A binder for this site on a bacterial putative gamma-glutamylcyclotransferase faces a mixed chemical problem. It must cover small nonpolar side chains and exposed backbone along the strands, while accommodating an arginine and several aspartates in the neighbouring loops. Every structure here is a model, and computation alone decides whether a change strengthens, weakens or preserves binding.

Target: MNKLFVYGTLVPGRANEHWLKNIGGTFTPATLYGVLIADGWGAAQGYPAILPCEPDSGVGEAVAGVVFASDELPAHWRALDDFEGEGYERIKVRVRLDDGTLDEAWVYALRVDDERRAKLLAGELD

Starting nanobody: QVQLVETGGGLVQPGGSLRLSCTASGFTLSDIFTTWYRQAPGKQRELVAVIESGSGKTNYTDSVRGRFTISRDNTKNMVYLQMNSLKPEDTAVYYCNVLGSNSWGQGTQVTVSS

Predicted structure:
């Protein structure tokens, strides 16, 4: 699957847009539902980490971003993984595209164990 | 910290029209994709319309396509949502935002009722 959902500074018009533009591909506006967490290096850079939720589940906030699609992504996953760092994991999610249809994409989500994930989703961590 | 202000909501009858306005402080709206979202009572916020940076290319969710038009006035640093042929199911709080932002303004209430 050669699709990556991005938000924050990697999107077109933000500070790190050149990473994906240099790979080459298409950007489609989309919504990922999830809980945004201030814990992580990305929060200091203006885009907090996400714990994704399912669309239409009633859980999570709308996060506006883009699906980046490119057949060149396989050559770049390692560099992208290194850029995001060990605090993040690349997982599959469902996103709602700008025409209202669902699609699958990779996203870099906050890497947490199950216990910490449960506490963050419940709002119990400071 | 992005601050976006939505105006232009109100009460209208089915078939009526409203124009929503979005202003931003702290950045230029033509430099980033600008979106309109809406949230009906008991529902999550959903994307309604988007206008791309630079080119001004637009897209819409199916339920509003042909009835709503997003546009941008670069001289005023404003984005608009023209809503025509309004239906009761369009009743919601409408929010503008920029792509990648997790900060939401107060929104502007649109109520379509006879």
């Amino acid at each position: 699957m050669n699709k990556l959902f991005v938000y924050g500074t990697l999107v077109p018009g933000r500070a790190n847009e050149h990473w994906l533009k240099n790979i080459g591909g298409t950007f489609t506006p989309a919504t990922l539902y999830g809980v945004l967490i201030a814990d992580g290096w990305g929060a200091a850079q203006g885009y907090p980490a996400i714990l994704p939720c399912e669309p239409d589940s009633g859980v999570g906030e709308a996060v506006a971003g883009v699906v980046f699609a490119s057949d060149e992504l396989p050559a770049h996953w390692r560099a992208l993984d290194d850029f995001e760092g060990e605090g993040y994991e690349r997982i599959k999610v469902r996103v709602r595209l700008d025409d209202g249809t669902l699609d699958e994409a990779w996203v870099y989500a906050l890497r947490v164990d199950d216990e910490r994930r449960a506490k963050l989703l419940a709002g119990e961590l400071d | 910290q992005v601050q976006l202000v939505e105006t232009g909501g109100g009460l209208v009858q089915p078939g009526g029209s409203l124009r929503l306005s979005c202003t931003a402080s702290g950045f230029t709206l033509s430099d980033i994709f600008t979106t309109w979202y809406r949230q009906a009572p008991g529902k999550q916020r959903e994307l309604v319309a988007v206008i791309e940076s630079g080119s001004g290319k637009t897209n819409y969710t199916d339920s509003v396509r042909g009835r709503f038009t997003i546009s941008r006035d670069n001289t005023k640093n404003m984005v608009y949502l023209q809503m025509n042929s309004l239906k009761p199911e369009d009743t919601a709080v409408y929010y503008c935002n920029v792509l990648g932002s997790n900060s939401w303004g107060q929104g502007t209430q649109v109520t379509v009722s006879s």

Residues are numbered sequentially along each chain, not by an antibody scheme. Each step alters the running best, initially the starting nanobody.

Problem: With the binder's CDR3 Asn102 changed to Met, is the variant predicted to bind more tightly than the running best?

Solution: Yes, far more tightly. Asn102 lies against the target's Leu36 and Pro48; Met keeps both and adds Tyr7. A flexible nonpolar chain probably suits this greasy patch better than an amide does. Met102 is carried forward.

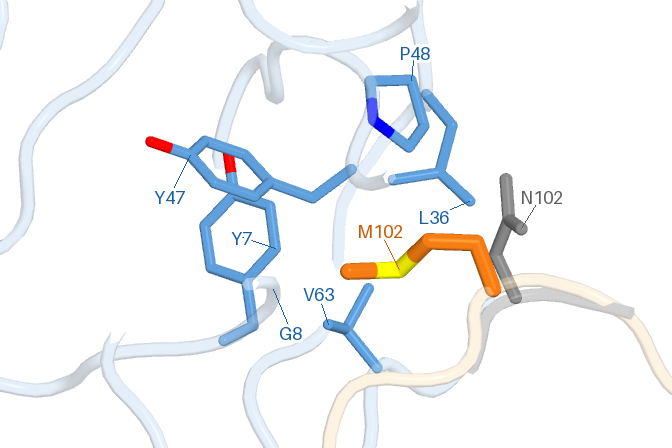
Asn102 to Met near target Tyr7, Leu36 and Pro48, with the old side chain gray, the new one orange and target residues blue. These views use one predicted model apiece and draw its polar contacts as dashes; some don't hold up in repeat predictions, and the text doesn't count them.

Problem: Do Phe33 to Tyr in CDR1 and Ser101 to Arg in CDR3 leave predicted affinity intact?

Solution: No, it drops sharply. Phe33 rests on the target's Pro12 and Pro29, while Ser101 grazes Arg14 and Ala64. The variant has no reliable pose. A hydroxyl among prolines or a positive charge beside Arg14 could each be responsible.

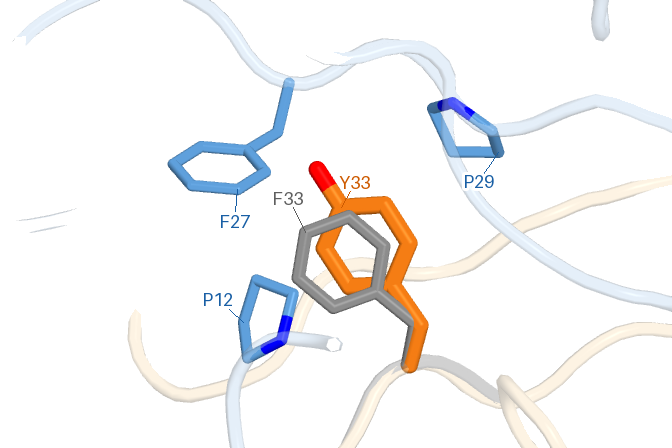
Phe33 to Tyr, overlaid on the earlier pose, near target Pro12, Phe27 and Pro29.

Problem: Do Val50 to Lys in CDR2 and Leu99 to Tyr in CDR3 strengthen modelled binding?

Solution: No, it gets much weaker. Val50 contacts the target's Pro29 and Asp98, and Leu99 covers Pro29, Ala64, Gly65 and Val66. The variant cannot be placed with confidence. Burying a charge or crowding in a ring might be the cause.

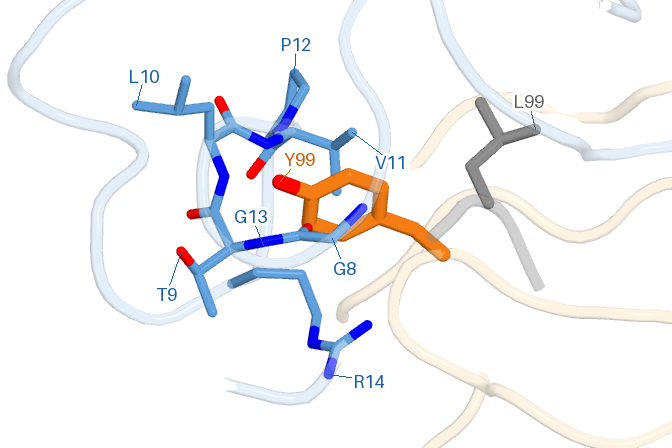
Leu99 to Tyr, overlaid on the earlier pose, beside the target stretch from Gly8 to Arg14.

Problem: Is the variant with Asn59 to His in CDR2 and Leu99 to Met in CDR3 expected to be a poorer binder than the running best?

Solution: No, a better one. His59 keeps Asn's hydrogen bond and packing with the target's Asp98 and adds Pro29. Met99 trades Pro29 for Val11, still covers Ala64 to Val66, and hydrogen bonds through its backbone to Arg14.

Elsewhere, the binder's Phe33 gains Val66 and its Val50 loses Asp98. Its Asp62 forms a backbone hydrogen bond with the target's Asp99, though this brings like charges close. Broader packing may explain the gain, but neither change can be credited alone. Both are carried forward.

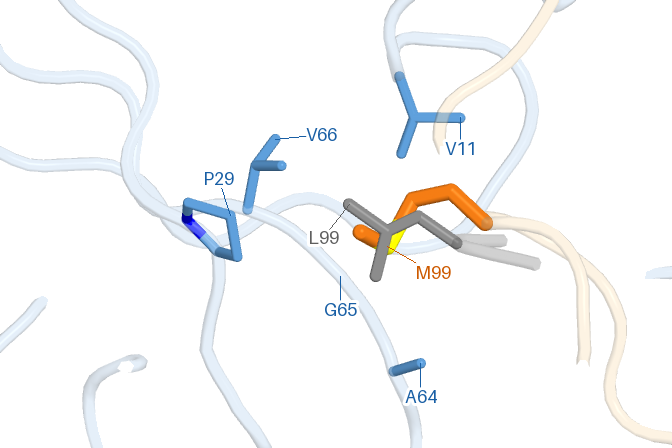
Leu99 to Met among target Val11, Pro29, Ala64, Gly65 and Val66.

Problem: True or false: with CDR3 Ser101 to Thr, the binder is predicted to bind less well than the running best.

Solution: False; it binds better in the model. Both side chains merely brush the target's Arg14, so direct contact does not explain this. The backbone hydrogen bond to Arg14 passes from the binder's Met99 to its Gly100, suggesting that branched Thr adjusts the loop. Thr101 is carried forward.

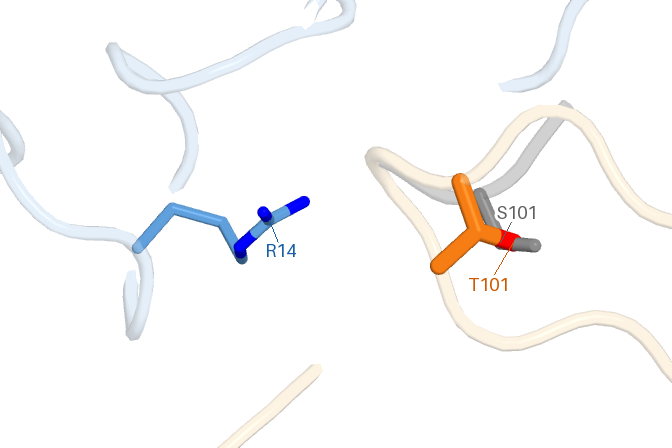
Ser101 to Thr beside target Arg14.

Problem: Is the CDR2 His59 to Tyr variant computed to bind more tightly than the running best?

Solution: No; binding is much weaker. Tyr still lies against the target's Pro29 and Asp98 but loses the hydrogen bond to Asp98, which both Asn and His make. Its hydroxyl probably sits too far out. The binder's Met99 also shifts from Val11 to Pro29.

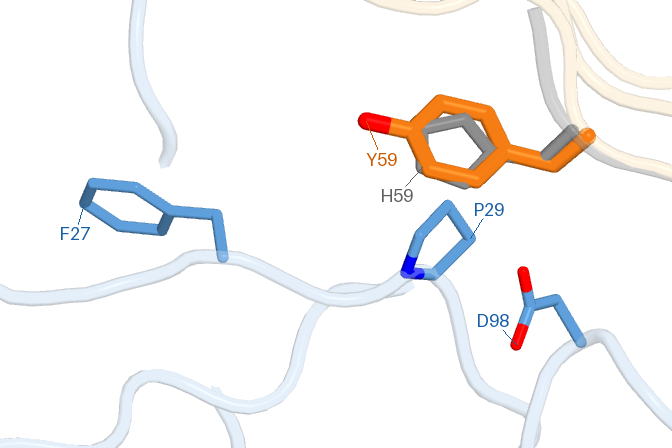
His59 to Tyr near target Phe27, Pro29 and Asp98.

Problem: Does CDR3 Met102 to Val leave predicted affinity intact?

Solution: Yes, it is essentially intact. Met in the running best contacts the target's Leu36 and Pro48, and Val reaches both plus Tyr7. Nonpolar character seems to matter more here than length. With no clear gain, Met102 stays.

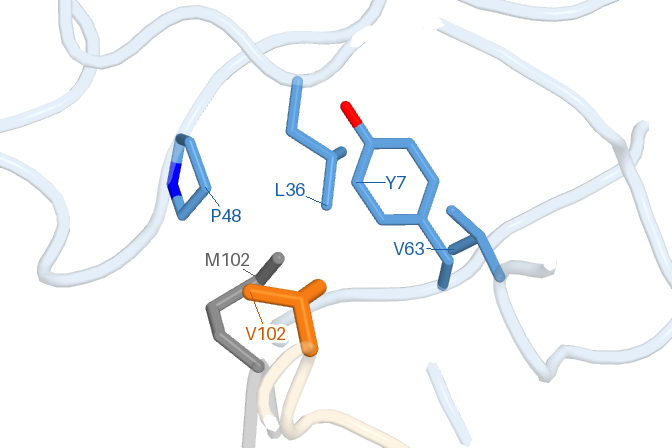
Met102 to Val near target Tyr7, Leu36 and Pro48.

Problem: Does CDR3 Met99 to Asp strengthen modelled binding?

Solution: No, it gets far weaker. Asp forms a salt bridge with the target's Arg14 but abandons Met's packing on Val11, Ala64, Gly65 and Val66. The binder's Phe33 and Leu47 pick up Pro29. Apparently the ion pair cannot repay the lost nonpolar cover and the cost of stripping water from a carboxylate.

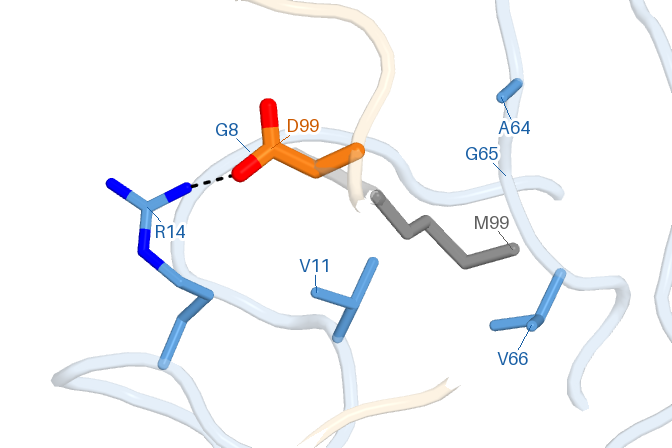
Met99 to Asp near target Val11, Arg14, Ala64 and Val66.

Problem: Is the CDR3 Gly100 to Val variant predicted to be a poorer binder than the running best?

Solution: Yes, much poorer. Gly100 hydrogen bonds through its backbone to the target's Arg14, and with Val no dependable pose emerges. The loop may need glycine's backbone freedom, or may lack room for a branched side chain.

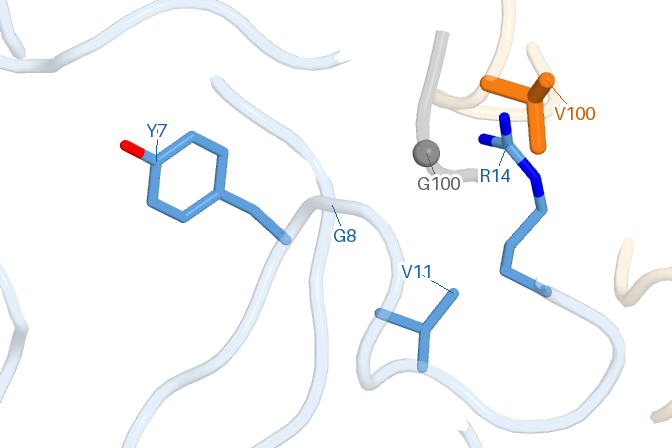
Gly100 to Val, overlaid on the earlier pose, near target Tyr7, Gly8, Val11 and Arg14.

Problem: True or false: with CDR1 Phe33 to Leu, the binder is expected to bind less well than the running best.

Solution: True, by a wide margin. Phe33 now spans the target's Pro12 and Val66, whereas the Leu variant's placement is uncertain. Since Leu is also nonpolar, the ring's size and flat face probably matter.

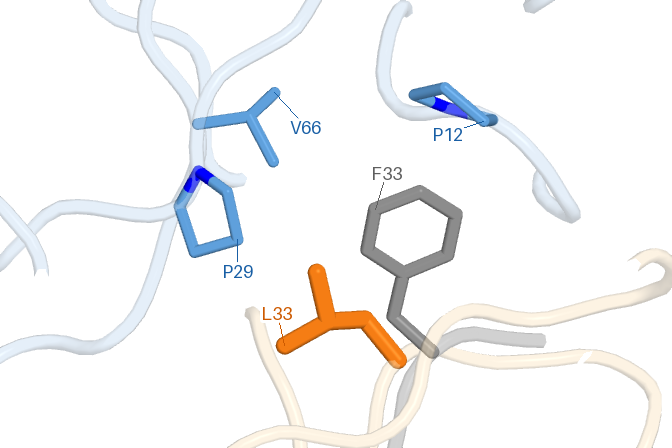
Phe33 to Leu near target Pro12, Pro29 and Val66.

Problem: With Ile32 to Phe in CDR1 and Met102 to Ile in CDR3, is binding predicted to be tighter than in the running best?

Solution: No; it is far weaker. Ile32 only skims the target's Pro12 and Arg14, while Phe presses on Gly13 and Arg14. Ile102 keeps Pro48 but loses Leu36. The binder's Gly100 loses its bond to Arg14, and its Tyr37 loses Ala62. Val's acceptability at 102 casts some suspicion on Phe32, but neither change is tested alone.

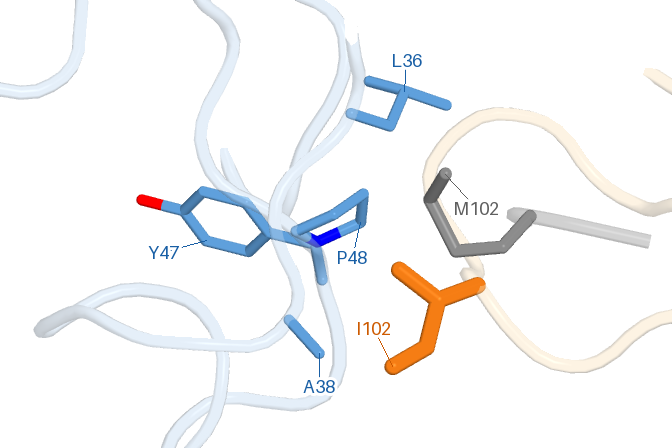
Met102 to Ile near target Leu36, Tyr47 and Pro48.

Problem: Does CDR2 His59 to Leu leave computed affinity intact?

Solution: No, it falls steeply, and the pose is unresolved. Leu cannot replace His's hydrogen bond to the target's Asp98. Together with the Tyr result, this suggests that covering Pro29 is not enough without a well-placed donor.

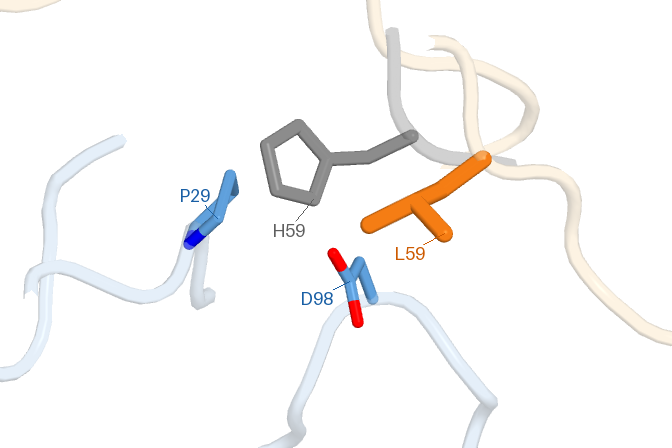
His59 to Leu near target Pro29 and Asp98.

Problem: Do Asp31 to Ser in CDR1 and Thr101 to Asp in CDR3 strengthen predicted binding?

Solution: No, it weakens greatly. Asp31 only grazes the target's Gly13, and Thr101 its Arg14. An acid near Arg14 looks attractive, but the variant gives no trustworthy pose, and such light contacts do not explain the loss.

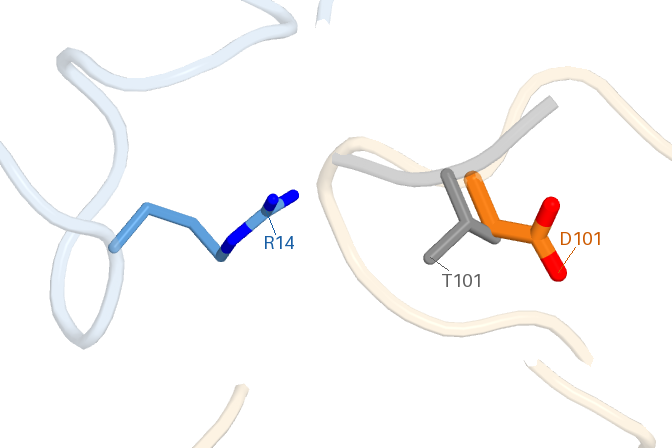
Thr101 to Asp, overlaid on the earlier pose, beside target Arg14.

Problem: Is the variant with Ile32 to Pro in CDR1 and Met99 to Leu in CDR3 modelled as a poorer binder than the running best?

Solution: No, a roughly equivalent one. Pro32 settles against the target's Pro12, which Ile only skims. Leu99 keeps Val11, Ala64 and Gly65, loses Val66, and takes over the backbone bond to Arg14 as the binder's Gly100 pairs with Ala64. The binder's Asp31 gains a salt bridge to Arg14, and its Phe33 gains Val11. Gains and losses may cancel; neither change is kept.

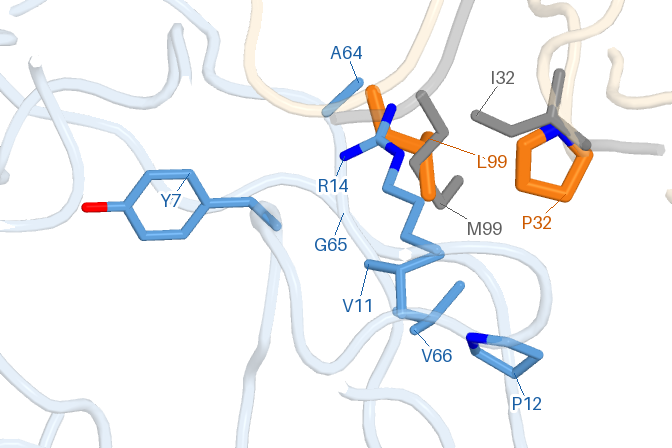
Met99 to Leu and Ile32 to Pro near target Val11, Pro12, Arg14 and Ala64.

Problem: True or false: with CDR3 Thr101 to Trp, predicted binding falls below that of the running best.

Solution: True, far below. Thr101 has only glancing contact with the target's Arg14, yet Trp leaves the binder without a credible pose. Its bulk may disturb the loop that positions the binder's Met99, Gly100 and Met102.

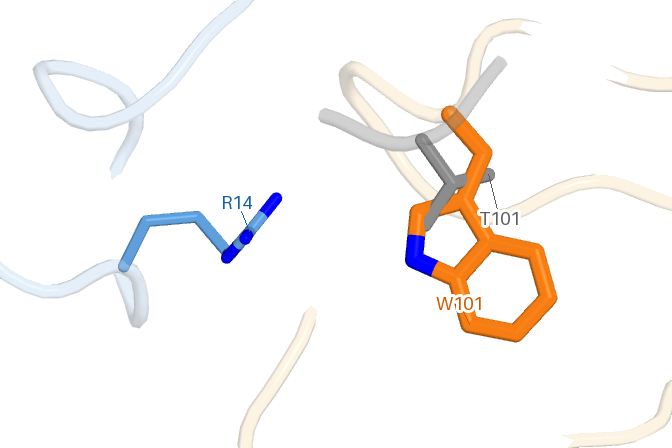
Thr101 to Trp, overlaid on the earlier pose, beside target Arg14.

Problem: Is the CDR3 Asn97 to Gln variant expected to bind more tightly than the running best?

Solution: No, binding is essentially unchanged. Either amide just reaches the target's Ala64, so the extra methylene seems to add nothing. Asn97 stays.

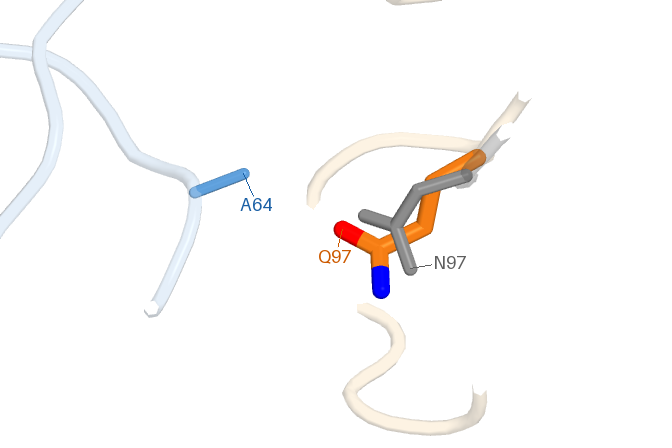
Asn97 to Gln beside target Ala64.

Problem: Do Asp31 to Tyr in CDR1 and Thr101 to Ala in CDR3 leave predicted affinity intact?

Solution: No, it drops heavily, with no secure pose. The original residues only brush the target's Gly13 and Arg14, respectively. Lost charge or added bulk at 31 could matter, as could the missing hydroxyl at 101.

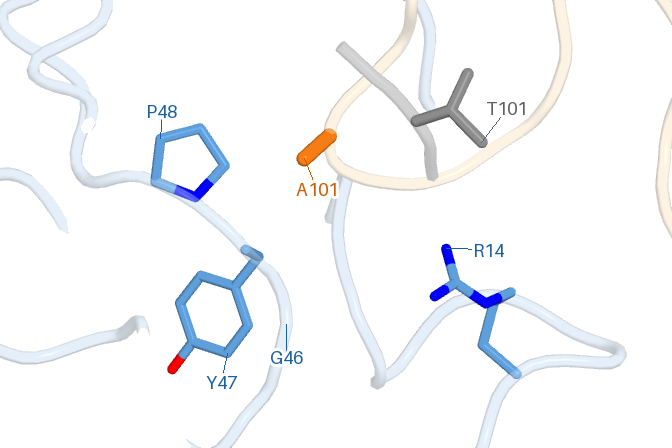
Thr101 to Ala, overlaid on the earlier pose, near target Arg14, Tyr47 and Pro48.

Problem: Do Asp31 to His in CDR1 and Ser53 to Ala in CDR2 strengthen computed binding?

Solution: No, it gets much weaker, and the placement is doubtful. Asp31 lies just at the target's Gly13, and Ser53 has no lasting target contact. Every variant lacking Asp31 fares badly, hinting that its charge near Arg14 helps, but each carries a second change.

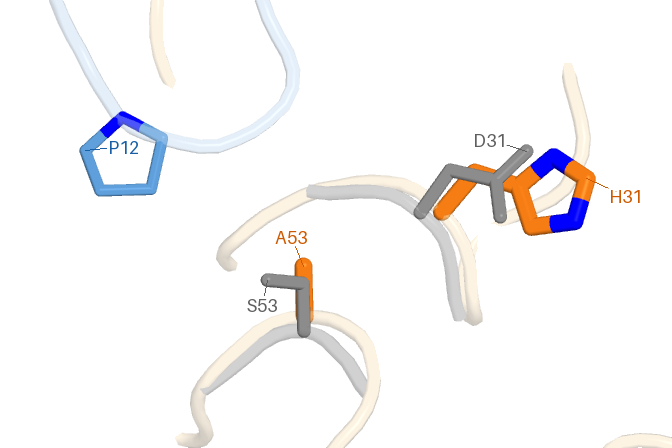
Asp31 to His and Ser53 to Ala, overlaid on the earlier pose, with target Pro12.

The best design overall carries Asn59 to His, Leu99 to Met, Ser101 to Thr and Asn102 to Met. Its interface is modelled with confidence, and it is predicted to bind far better than the starting nanobody.

Final nanobody: QVQLVETGGGLVQPGGSLRLSCTASGFTLSDIFTTWYRQAPGKQRELVAVIESGSGKTHYTDSVRGRFTISRDNTKNMVYLQMNSLKPEDTAVYYCNVMGTMSWGQGTQVTVSS

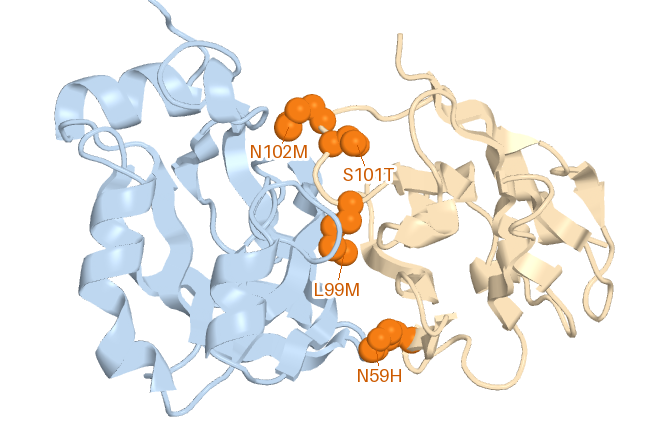
The final complex, with the target pale blue, the binder pale orange and side chains that differ from the start as orange spheres.

The predictions favor nonpolar cover from CDR3: Met or Val at binder position 102 against the target's Leu36 and Pro48, and Met or possibly Leu at 99 over Val11 and the Ala64 strand. Between them, they favor Gly100, whose backbone meets Arg14, and compact Thr101. Binder position 33 prefers Phe against Pro12 and Val66, and position 59 a donor such as His that reaches Asp98.

The binder's framework supplies further contacts, untested here: Tyr37 with the target's Thr31, Gln44 and Arg45 with Tyr33, Leu47 and Thr61 with Asp98, and Trp104 with Ala62.

The models argue against trading packing at binder position 99 for a salt bridge, adding bulk at 100 or 101, shrinking Phe33, or losing the hydrogen bond at 59. More tentatively, they favor leaving Asp31 in place.